The starting design was an antibody Fv set against a mostly helical face of a protein domain from Lactobacillales. All structures and binding effects described here were computed, not measured.

Target: MTTDVEKQDVTTVFWTNVEWHLENKGWTWRNAFGYQGSIYKQKQSNISLAKVQEVATKLGIDDYAILFEEIPEIREVSK

Starting design: VH: QVQLVQSGAEVKKPGASVKVSCKASGYTFANYRMHWVRQAPGQGLEWMGYIYPLFDSTKYNEKFRGKATMTSDTSASTAYMELSSLRSDDTAVYYCARDSGTSYDLHYWGQGTTVTVSS VL: DIVMTQSPSTLSASVGDRVTITCKASQDIMNALAWYQQKPGKAPKLLISDATSLQSGVPSRFSGSGSGTEFTLTISSLQPDDFATYFCQQQFGVKVTFGQGTKLEIK

In silico complex, binder last:
């Protein structure tokens, strides 16, 4: 039983984790993903399993489960 | 509406330090990068770096690494920039500016803080 | 560093003129370019994002064009309120850089 009132949306969690990795690498959305970066940065794009693989490959991530870890800051500021 | 209000003008002697504040309102402070941009008298704009509270991350223009220290206090919705070992060529207007959250377009700017370094 | 070079450095024009300011990037930055207007004693104001996207509240006489390495800001019919300094800014890399500025003066 979770102690949280609301769960984070999985699409937002995914794209926010992507942003964290971009921040760590010193990459912008544009230089990582080209023109699609302008869309992804809004954190609302639908994700397919193929998209998850594509993004994980770009970020050098073998364990793509880490892109779905909940981020506590999102829960506190999601208004 | 988004507002960025900076601390007042400072006059300093060479070798001193100064800490400029930028108090933000009208948005969720942690979710957006706060950039610092300087403008020497009669000169163009020079990006110094940003702080991104969401990830507790800072990025510095290498020119200002060791000179500038950017911090924030999320509970006070305030960003800070400290300049150390001031020299006369640090005389400038220092702006804080918030980006769009999705790009580095600087949508909102503080009024600027004039730092004058003179003997 | 991605170097942004503006031309001209100073431009004299009259009310009603069509003016063009050019910004050249030292590498392909796609459409990752913004334009700012700055009046004396004031903070810069964002005019255009993504090379061509006009910001809310900016008059339609302002337009942006270009991609890759060359970009243009155009004011189709200069108004008295438009005399200012204009800066381009790239955001392709994490290190943001500005052009040196173009001062638009009344002739």
């Amino acid at each position: 039983m979770t102690t949280d009132v609301e769960k984070q949306d999985v699409t937002t969690v995914f794209w926010t984790n992507v942003e964290w990795h971009l921040e760590n690498k010193g990459w912008t959305w544009r230089n990582a993903f080209g023109y699609q970066g302008s869309i992804y940065k809004q954190k609302q794009s639908n994700i397919s399993l193929a998209k998850v693989q594509e993004v994980a490959t770009k970020l050098g991530i073998d364990d793509y489960a880490i892109l779905f870890e909940e981020i506590p800051e999102i829960r506190e500021v999601s208004k | 509406q988004v507002q960025l209000v900076q601390s007042g003008a400072e006059v300093k002697k060479p070798g001193a330090s100064v800490k400029v504040s930028c108090k933000a309102s009208g948005y969720t402070f942690a979710n957006y990068r706060m950039h610092w941009v300087r403008q020497a008298p009669g000169q163009g704009l020079e990006w110094m770096g940003y702080i991104y509270p969401l990830f507790d991350s800072t990025k510095y223009n290498e020119k200002f690494r060791g000179k500038a220290t950017m911090t924030s206090d999320t509970s006070a919705s305030t960003a800070y920039m400290e300049l150390s070992s001031l020299r006369s060529d640090d005389t400038a207007v220092y702006y804080c500016a918030r980006d769009s959250g999705t790009s580095y377009d600087l949508h909102y700017w503080g009024q600027g803080t004039t730092v004058t370094v003179s003997s | 560093d991605i170097v942004m070079t503006q031309s001209p450095s100073t431009l004299s024009a009259s009310v009603g003129d069509r003016v063009t300011i050019t910004c050249k990037a030292s590498q392909d930055i796609m459409n990752a370019l913004a334009w700012y207007q700055q009046k004396p004693g004031k903070a810069p104001k964002l005019l255009i994002s993504d090379a061509t996207s006009l910001q809310s509240g900016v008059p339609s006489r302002f337009s942006g064009s270009g991609s890759g390495t060359e970009f243009t800001l155009t004011i189709s019919s200069l108004q008295p309120d438009d005399f200012a300094t204009y800066f381009c800014q790239q955001q392709f890399g994490v290190k943001v850089t500005f052009g040196q500025g173009t001062k638009l003066e009344i002739k």

Binder residues carry H: or L: for the heavy or light chain and are numbered sequentially along each; target residues have no prefix. CDR-H2 covered an acidic patch, with H:Y52 on E19, H:Y50, H:S57 and H:K59 around E23, and H:F55 spanning both. H:R33 formed a salt bridge with E19. CDR-H3 reached T28, K41 and Q42, while the light chain surrounded R30, pairing it with L:D50.

## Variant 1

H:Y50L removed a tyrosine hydrogen-bonded to E23, and H:G101Y enlarged a glycine that grazed E19. Predicted binding went down sharply. No reliable pose emerged, so the lost hydroxyl and the added bulk both remained suspects.

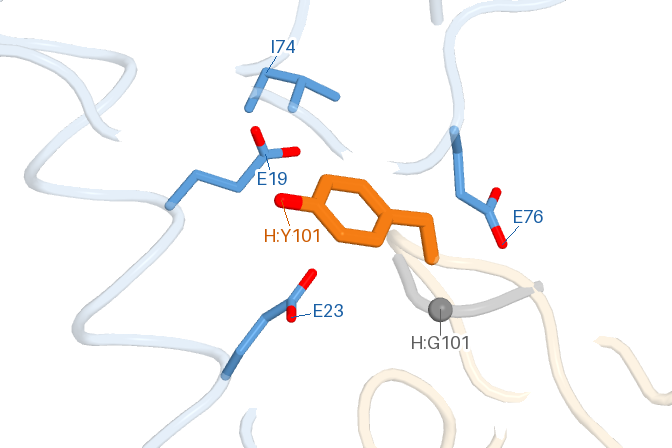
H:G101Y with E19, E23, I74 and E76, the old binder overlaid on the new pose (old side chain gray, new orange, target blue). Each close-up shows one of several predicted models, with close polar atoms joined by dashes; the discussion ignores those that don't recur across predictions.

## Variant 2

H:T28F changed a residue without steady contacts, while H:Y52H replaced a hydrogen-bond partner of E19. One would expect this variant to bind more weakly than the starting design. Its placement was uncertain, though the shorter histidine may have failed to reach E19.

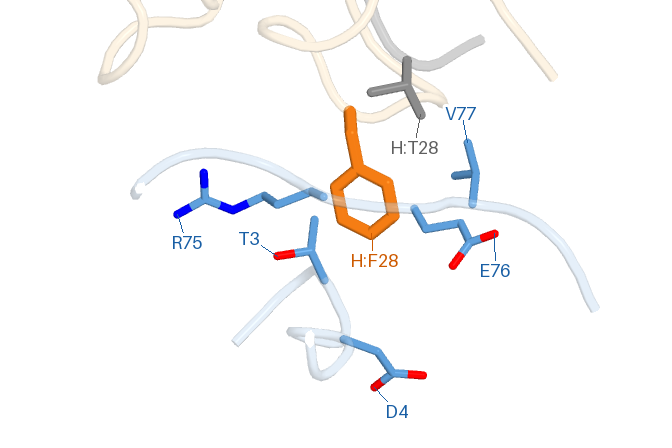
H:T28F with T3, D4, R75, E76 and V77.

## Variant 3

Consider L:Q91D and L:V94I, where glutamine had brushed T28 and valine had rested on G26 and W27. Predicted affinity was essentially unchanged. L:D91 gained a salt bridge to R30, but L:I94 kept only G26 and L:M30 left R30, perhaps cancelling the gain.

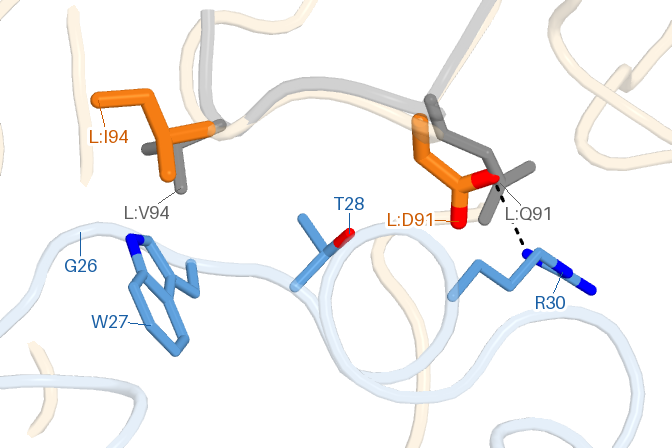
L:V94I and L:Q91D with G26, W27, T28 and R30.

## Variant 4

H:F55Y added a hydroxyl to the ring covering T16, E19, W20 and E23; L:N31Q lengthened an amide touching R30 and Y35. I'd call the pair neutral for predicted binding. In a shifted pose, H:Y55 hydrogen-bonded to E19 and H:R33 switched to E23, while L:Q31 disengaged. Gains and losses apparently balanced.

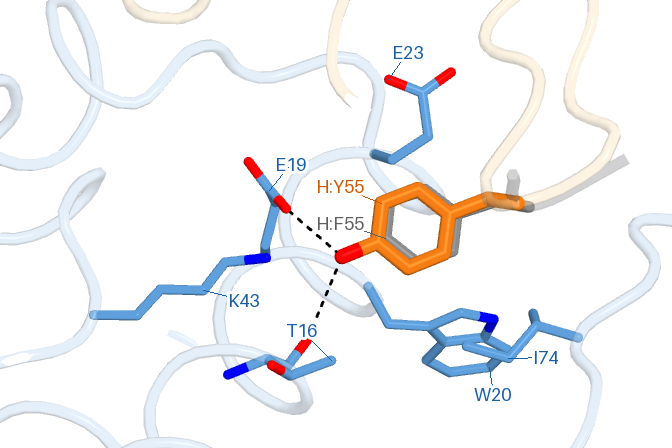
H:F55Y with T16, E19, W20, E23, K43 and I74.

## Variant 5

L:M30I altered a methionine lying against R30, G34 and Y35, and L:N31D charged a hydrogen-bond partner of R30. Modelled binding stayed about level, leaving the starting design as the running best. L:D31 bridged to R30 and bonded to S38, and L:D50 paired with K41, but L:I30 lost R30. New salt bridges may barely repay the cost of shedding water.

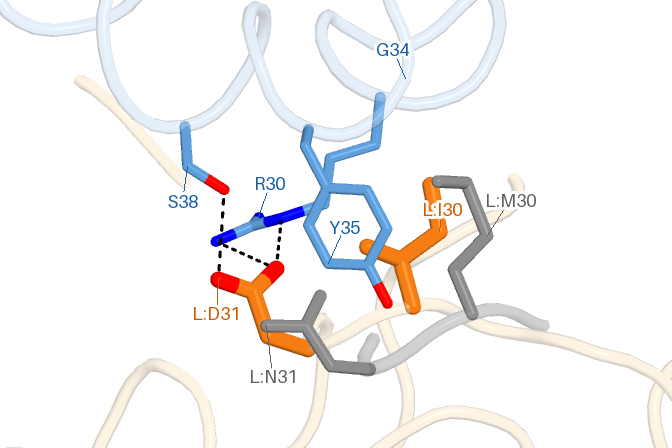
L:M30I and L:N31D with R30, G34, Y35 and S38.

## Variant 6

L:I29N changed a residue with no lasting target contact, and L:G93S a glycine that skimmed T28 and N31. Tighter binding was expected, and this became the running best. Neither new residue held the target, but the pose shifted: the H:N31 backbone bonded to K41 and H:K59 bridged to E23, while H:R33 lost its bridge to E19. The benefit was probably indirect, through loop shape.

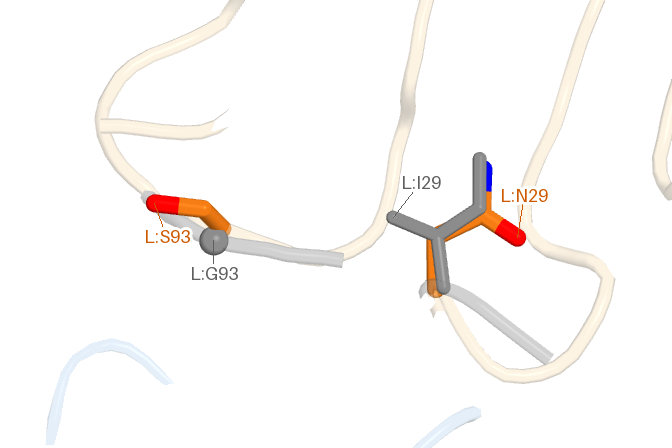
L:G93S and L:I29N, the old binder overlaid on the new pose, with no target residue near enough to draw.

## Variant 7

Take H:L54P and H:G101A, at positions that both grazed E19, the leucine also approaching K43 and the glycine W29 and K41. Computed affinity was greatly lowered, with no dependable pose. Both mutations restrict the backbone and may have distorted their loops.

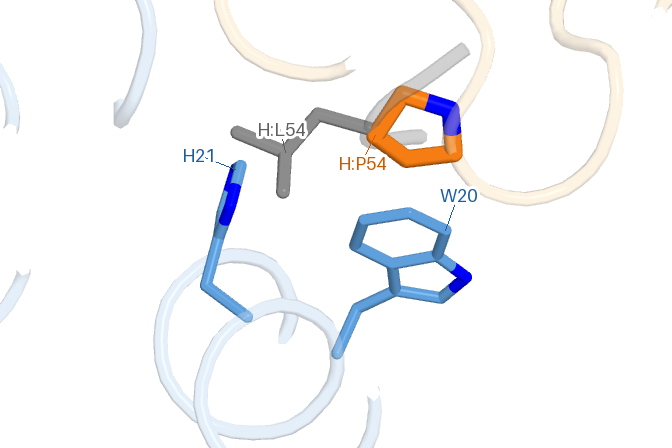
H:L54P with W20 and H21, the old binder overlaid on the new pose.

## Variant 8

H:F55M replaced the ring over T16, E19, W20 and E23, and H:Y104M the ring against T28. I'd call this a loser for predicted binding. H:M104 kept T28, but H:M55 lost T16, and L:F92 let go of N31. A flexible methionine may cover that helix less well than a flat ring.

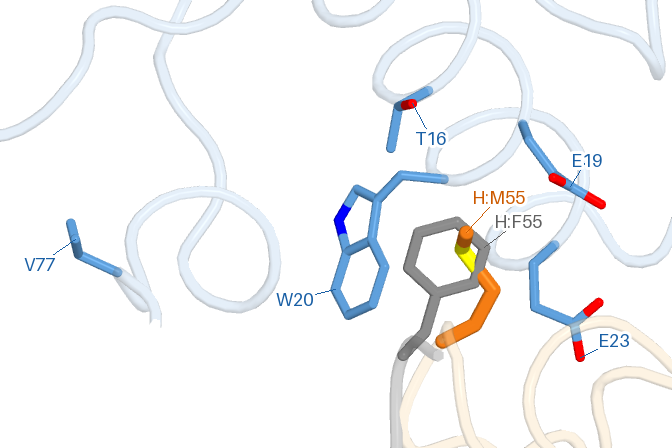
H:F55M with T16, E19, W20, E23 and V77.

## Variant 9

H:N31E changed the residue whose backbone held K41, and H:L54R the leucine loosely adjoining E19 and K43. Predicted binding went down. H:R54 bridged to E19 but sat near K43, H:E31 approached E19, and H:Y52 lost contacts. Repulsion between like charges plausibly outweighed the new bridge.

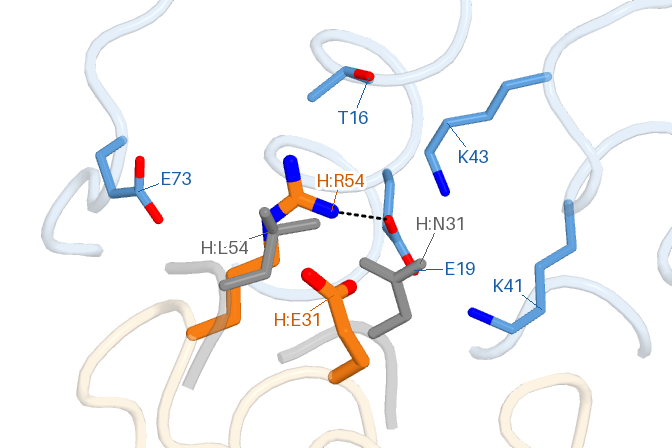
H:L54R and H:N31E with T16, E19, K41, K43 and E73.

## Variant 10

H:D99E lengthened an acid without steady target contacts, and H:Y104T shrank the tyrosine on T28. One would expect tighter binding from this pair, and both were carried forward. H:E99 still had no steady partner and H:T104 only brushed T28, but H:T102 and L:A32 settled against R30, and the L:F92 backbone bonded to T28. The loops may have seated better, though neither mutation could be credited alone.

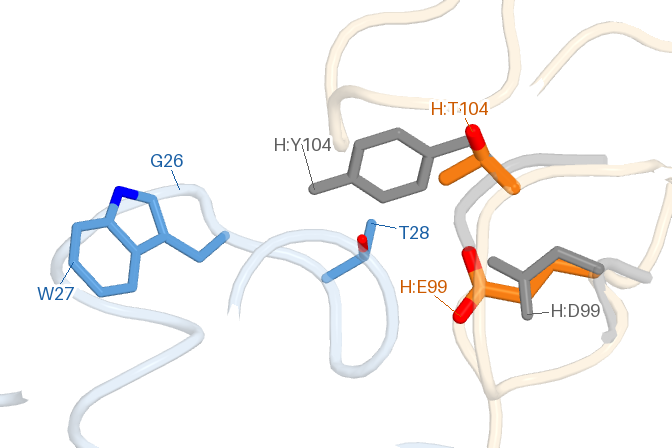
H:Y104T and H:D99E with G26, W27 and T28.

## Variant 11

Consider H:Y50I, removing the hydroxyl bonded to E23, together with L:M30E, at a residue whose backbone held R30. Modelled affinity fell far below the running best. Without a trustworthy pose, contacts could not explain the drop.

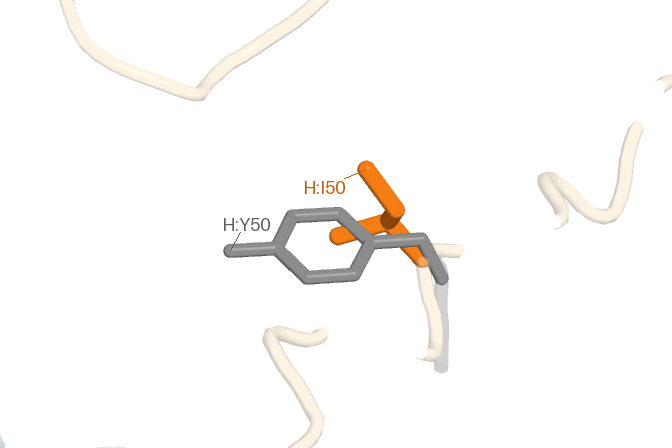
H:Y50I, the old binder overlaid on the new pose, with no target residue near enough to draw.

## Variant 12

H:N31R and H:Y50L changed hydrogen-bond partners of K41 and E23, respectively. I'd call this a heavy loser for predicted binding. Each new residue merely grazed the old partner. All three variants lacking H:Y50 fared very badly, suggesting that its grip on E23 mattered, although each carried a second mutation.

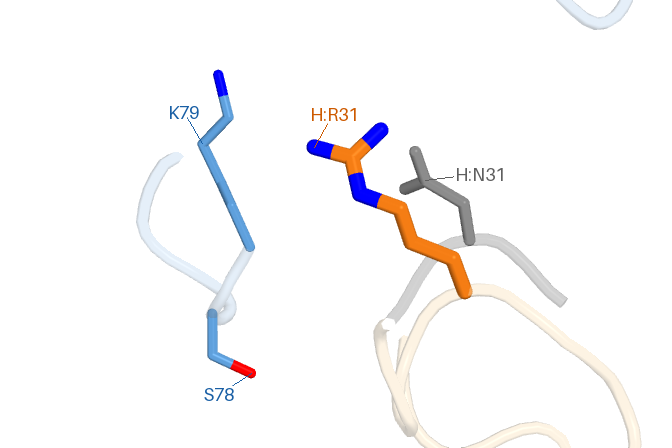
H:N31R with S78 and K79.

## Variant 13

H:F55M removed the ring then touching E19, W20, E23 and I74, and L:V94S made the residue against G26 polar. Computed binding dropped steeply, and the pose was unresolved. Weakening nonpolar contacts on both chains at once may have been too much.

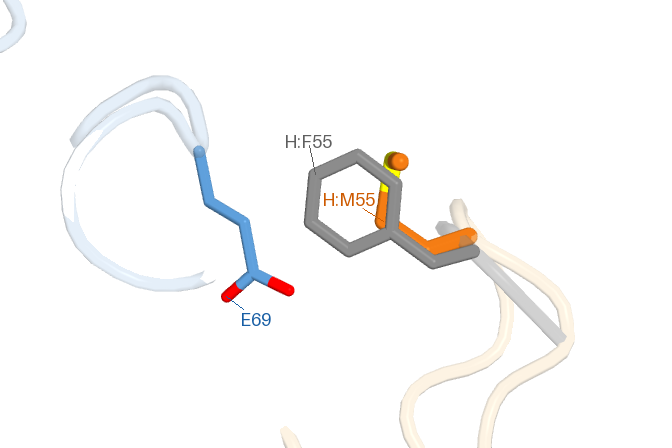
H:F55M with E69, the old binder overlaid on the new pose.

## Variant 14

H:N31R, at the backbone contact to K41, came with H:F55L, at the ring over E19, W20, E23 and I74. One would expect weaker binding than for the running best. H:R31 touched V77 but lay near the positive K41 and K43, while H:L55 lost I74. Repulsion and reduced packing could both have contributed.

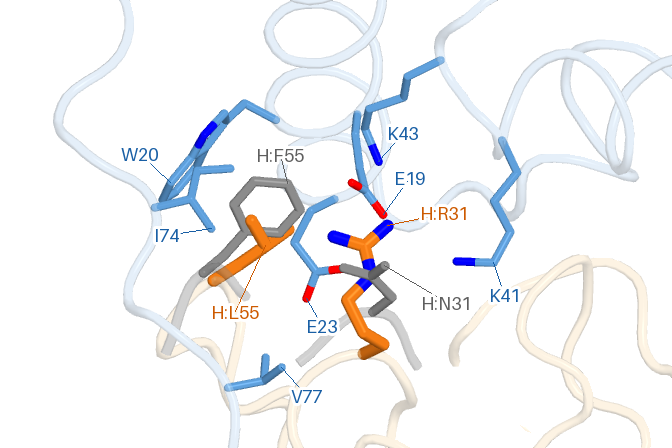
H:F55L and H:N31R with E19, W20, E23, K41, K43, I74 and V77.

## Variant 15

Take H:S103T and L:M30L, where serine had leaned on R30 and the methionine backbone had bonded to it. Predicted affinity was lowered. Both contacts survived, and L:L30 added a backbone bond to Y35. The cost may have lain elsewhere, since H:T102 and L:A32 left R30 and H:N31 lost its bond to K41.

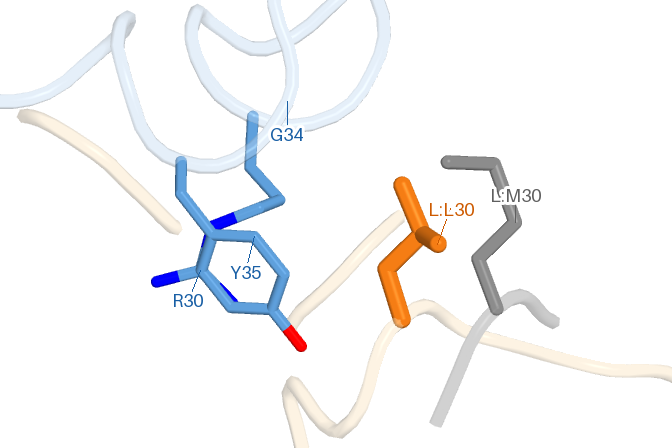
L:M30L with R30, G34 and Y35.

## Variant 16

H:R33K exchanged the base paired with E23, and H:S103E replaced the serine against R30. I'd call the pair a winner for predicted binding, and it became the running best. H:K33 kept the bridge, while H:E103 lay against T28, W29 and K41 and hydrogen-bonded to the W29 backbone. The pose shifted, bonding H:K59 to E23 and the H:G101 backbone to Q42. Glutamate's reach and its charge near K41 plausibly helped, but its effect was not isolated.

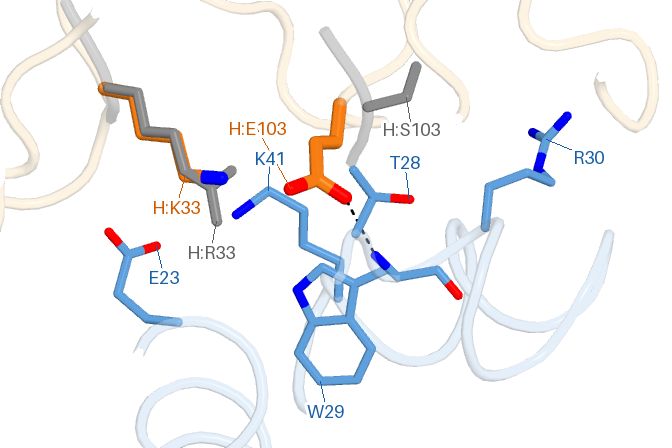
H:S103E and H:R33K with E23, T28, W29, R30 and K41, the old binder overlaid on the new pose.

## Variant 17

H:Y52K replaced the tyrosine bonded to E19, and L:S93L a serine that skimmed T28. Predicted binding went down sharply. H:K52 bridged to E19 and L:L93 engaged N31, but the lysine also came near K41, and the shifted pose broke the bridge from H:K33 to E23. Along with the histidine variant, this suggested that tyrosine suited the site better than a simple opposite charge.

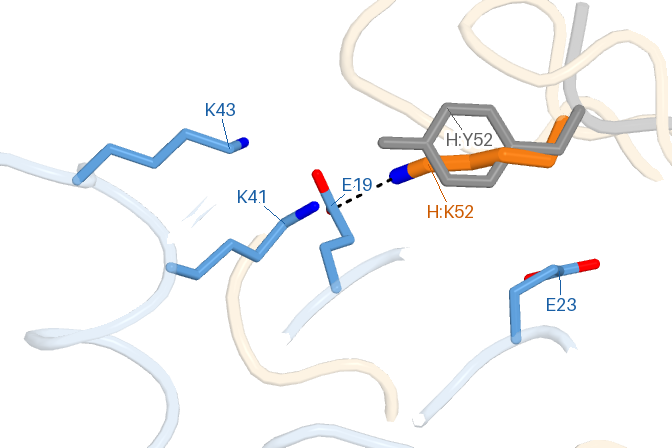
H:Y52K with E19, E23, K41 and K43.

## The resulting design

The overall best was variant 16, carrying L:I29N, L:G93S, H:D99E, H:Y104T, H:R33K and H:S103E. It was predicted to bind far better than the starting design, with a confidently modelled interface.

Final design: VH: QVQLVQSGAEVKKPGASVKVSCKASGYTFANYKMHWVRQAPGQGLEWMGYIYPLFDSTKYNEKFRGKATMTSDTSASTAYMELSSLRSDDTAVYYCARESGTETDLHYWGQGTTVTVSS VL: DIVMTQSPSTLSASVGDRVTITCKASQDNMNALAWYQQKPGKAPKLLISDATSLQSGVPSRFSGSGSGTEFTLTISSLQPDDFATYFCQQQFSVKVTFGQGTKLEIK

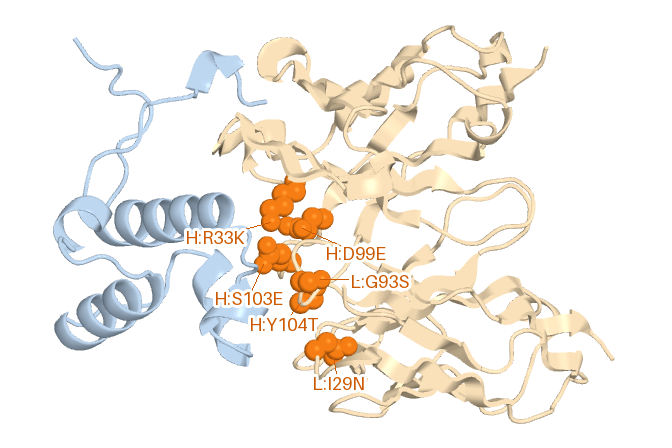
The final complex, target pale blue and binder pale orange, with side chains that differ from the start as orange spheres.

The predictions favored aromatic residues over the acidic patch: tyrosines at H:50 and H:52 to hydrogen-bond with E23 and E19, and a ring at H:55 against W20. H:K33, H:S57 and H:K59 completed the hold on E23. The favored CDR-H3 combined glycine at H:101, glutamate at H:103 reaching W29, and a small threonine at H:104. On the light chain, acidic L:D50 met R30, while nonpolar L:M30, L:F92 and L:V94 covered the surface from G26 to Y35.

Because mutations came in pairs, rules for single positions remain inferences. Still, the predictions argued against replacing the CDR-H2 aromatics with aliphatic or basic side chains, against stiffening H:54 and H:101, and against charges at H:31, H:52 or H:54. There E19, K41 and K43 lie close enough together that either sign can meet its own kind. Extra acids around R30 brought no clear predicted gain.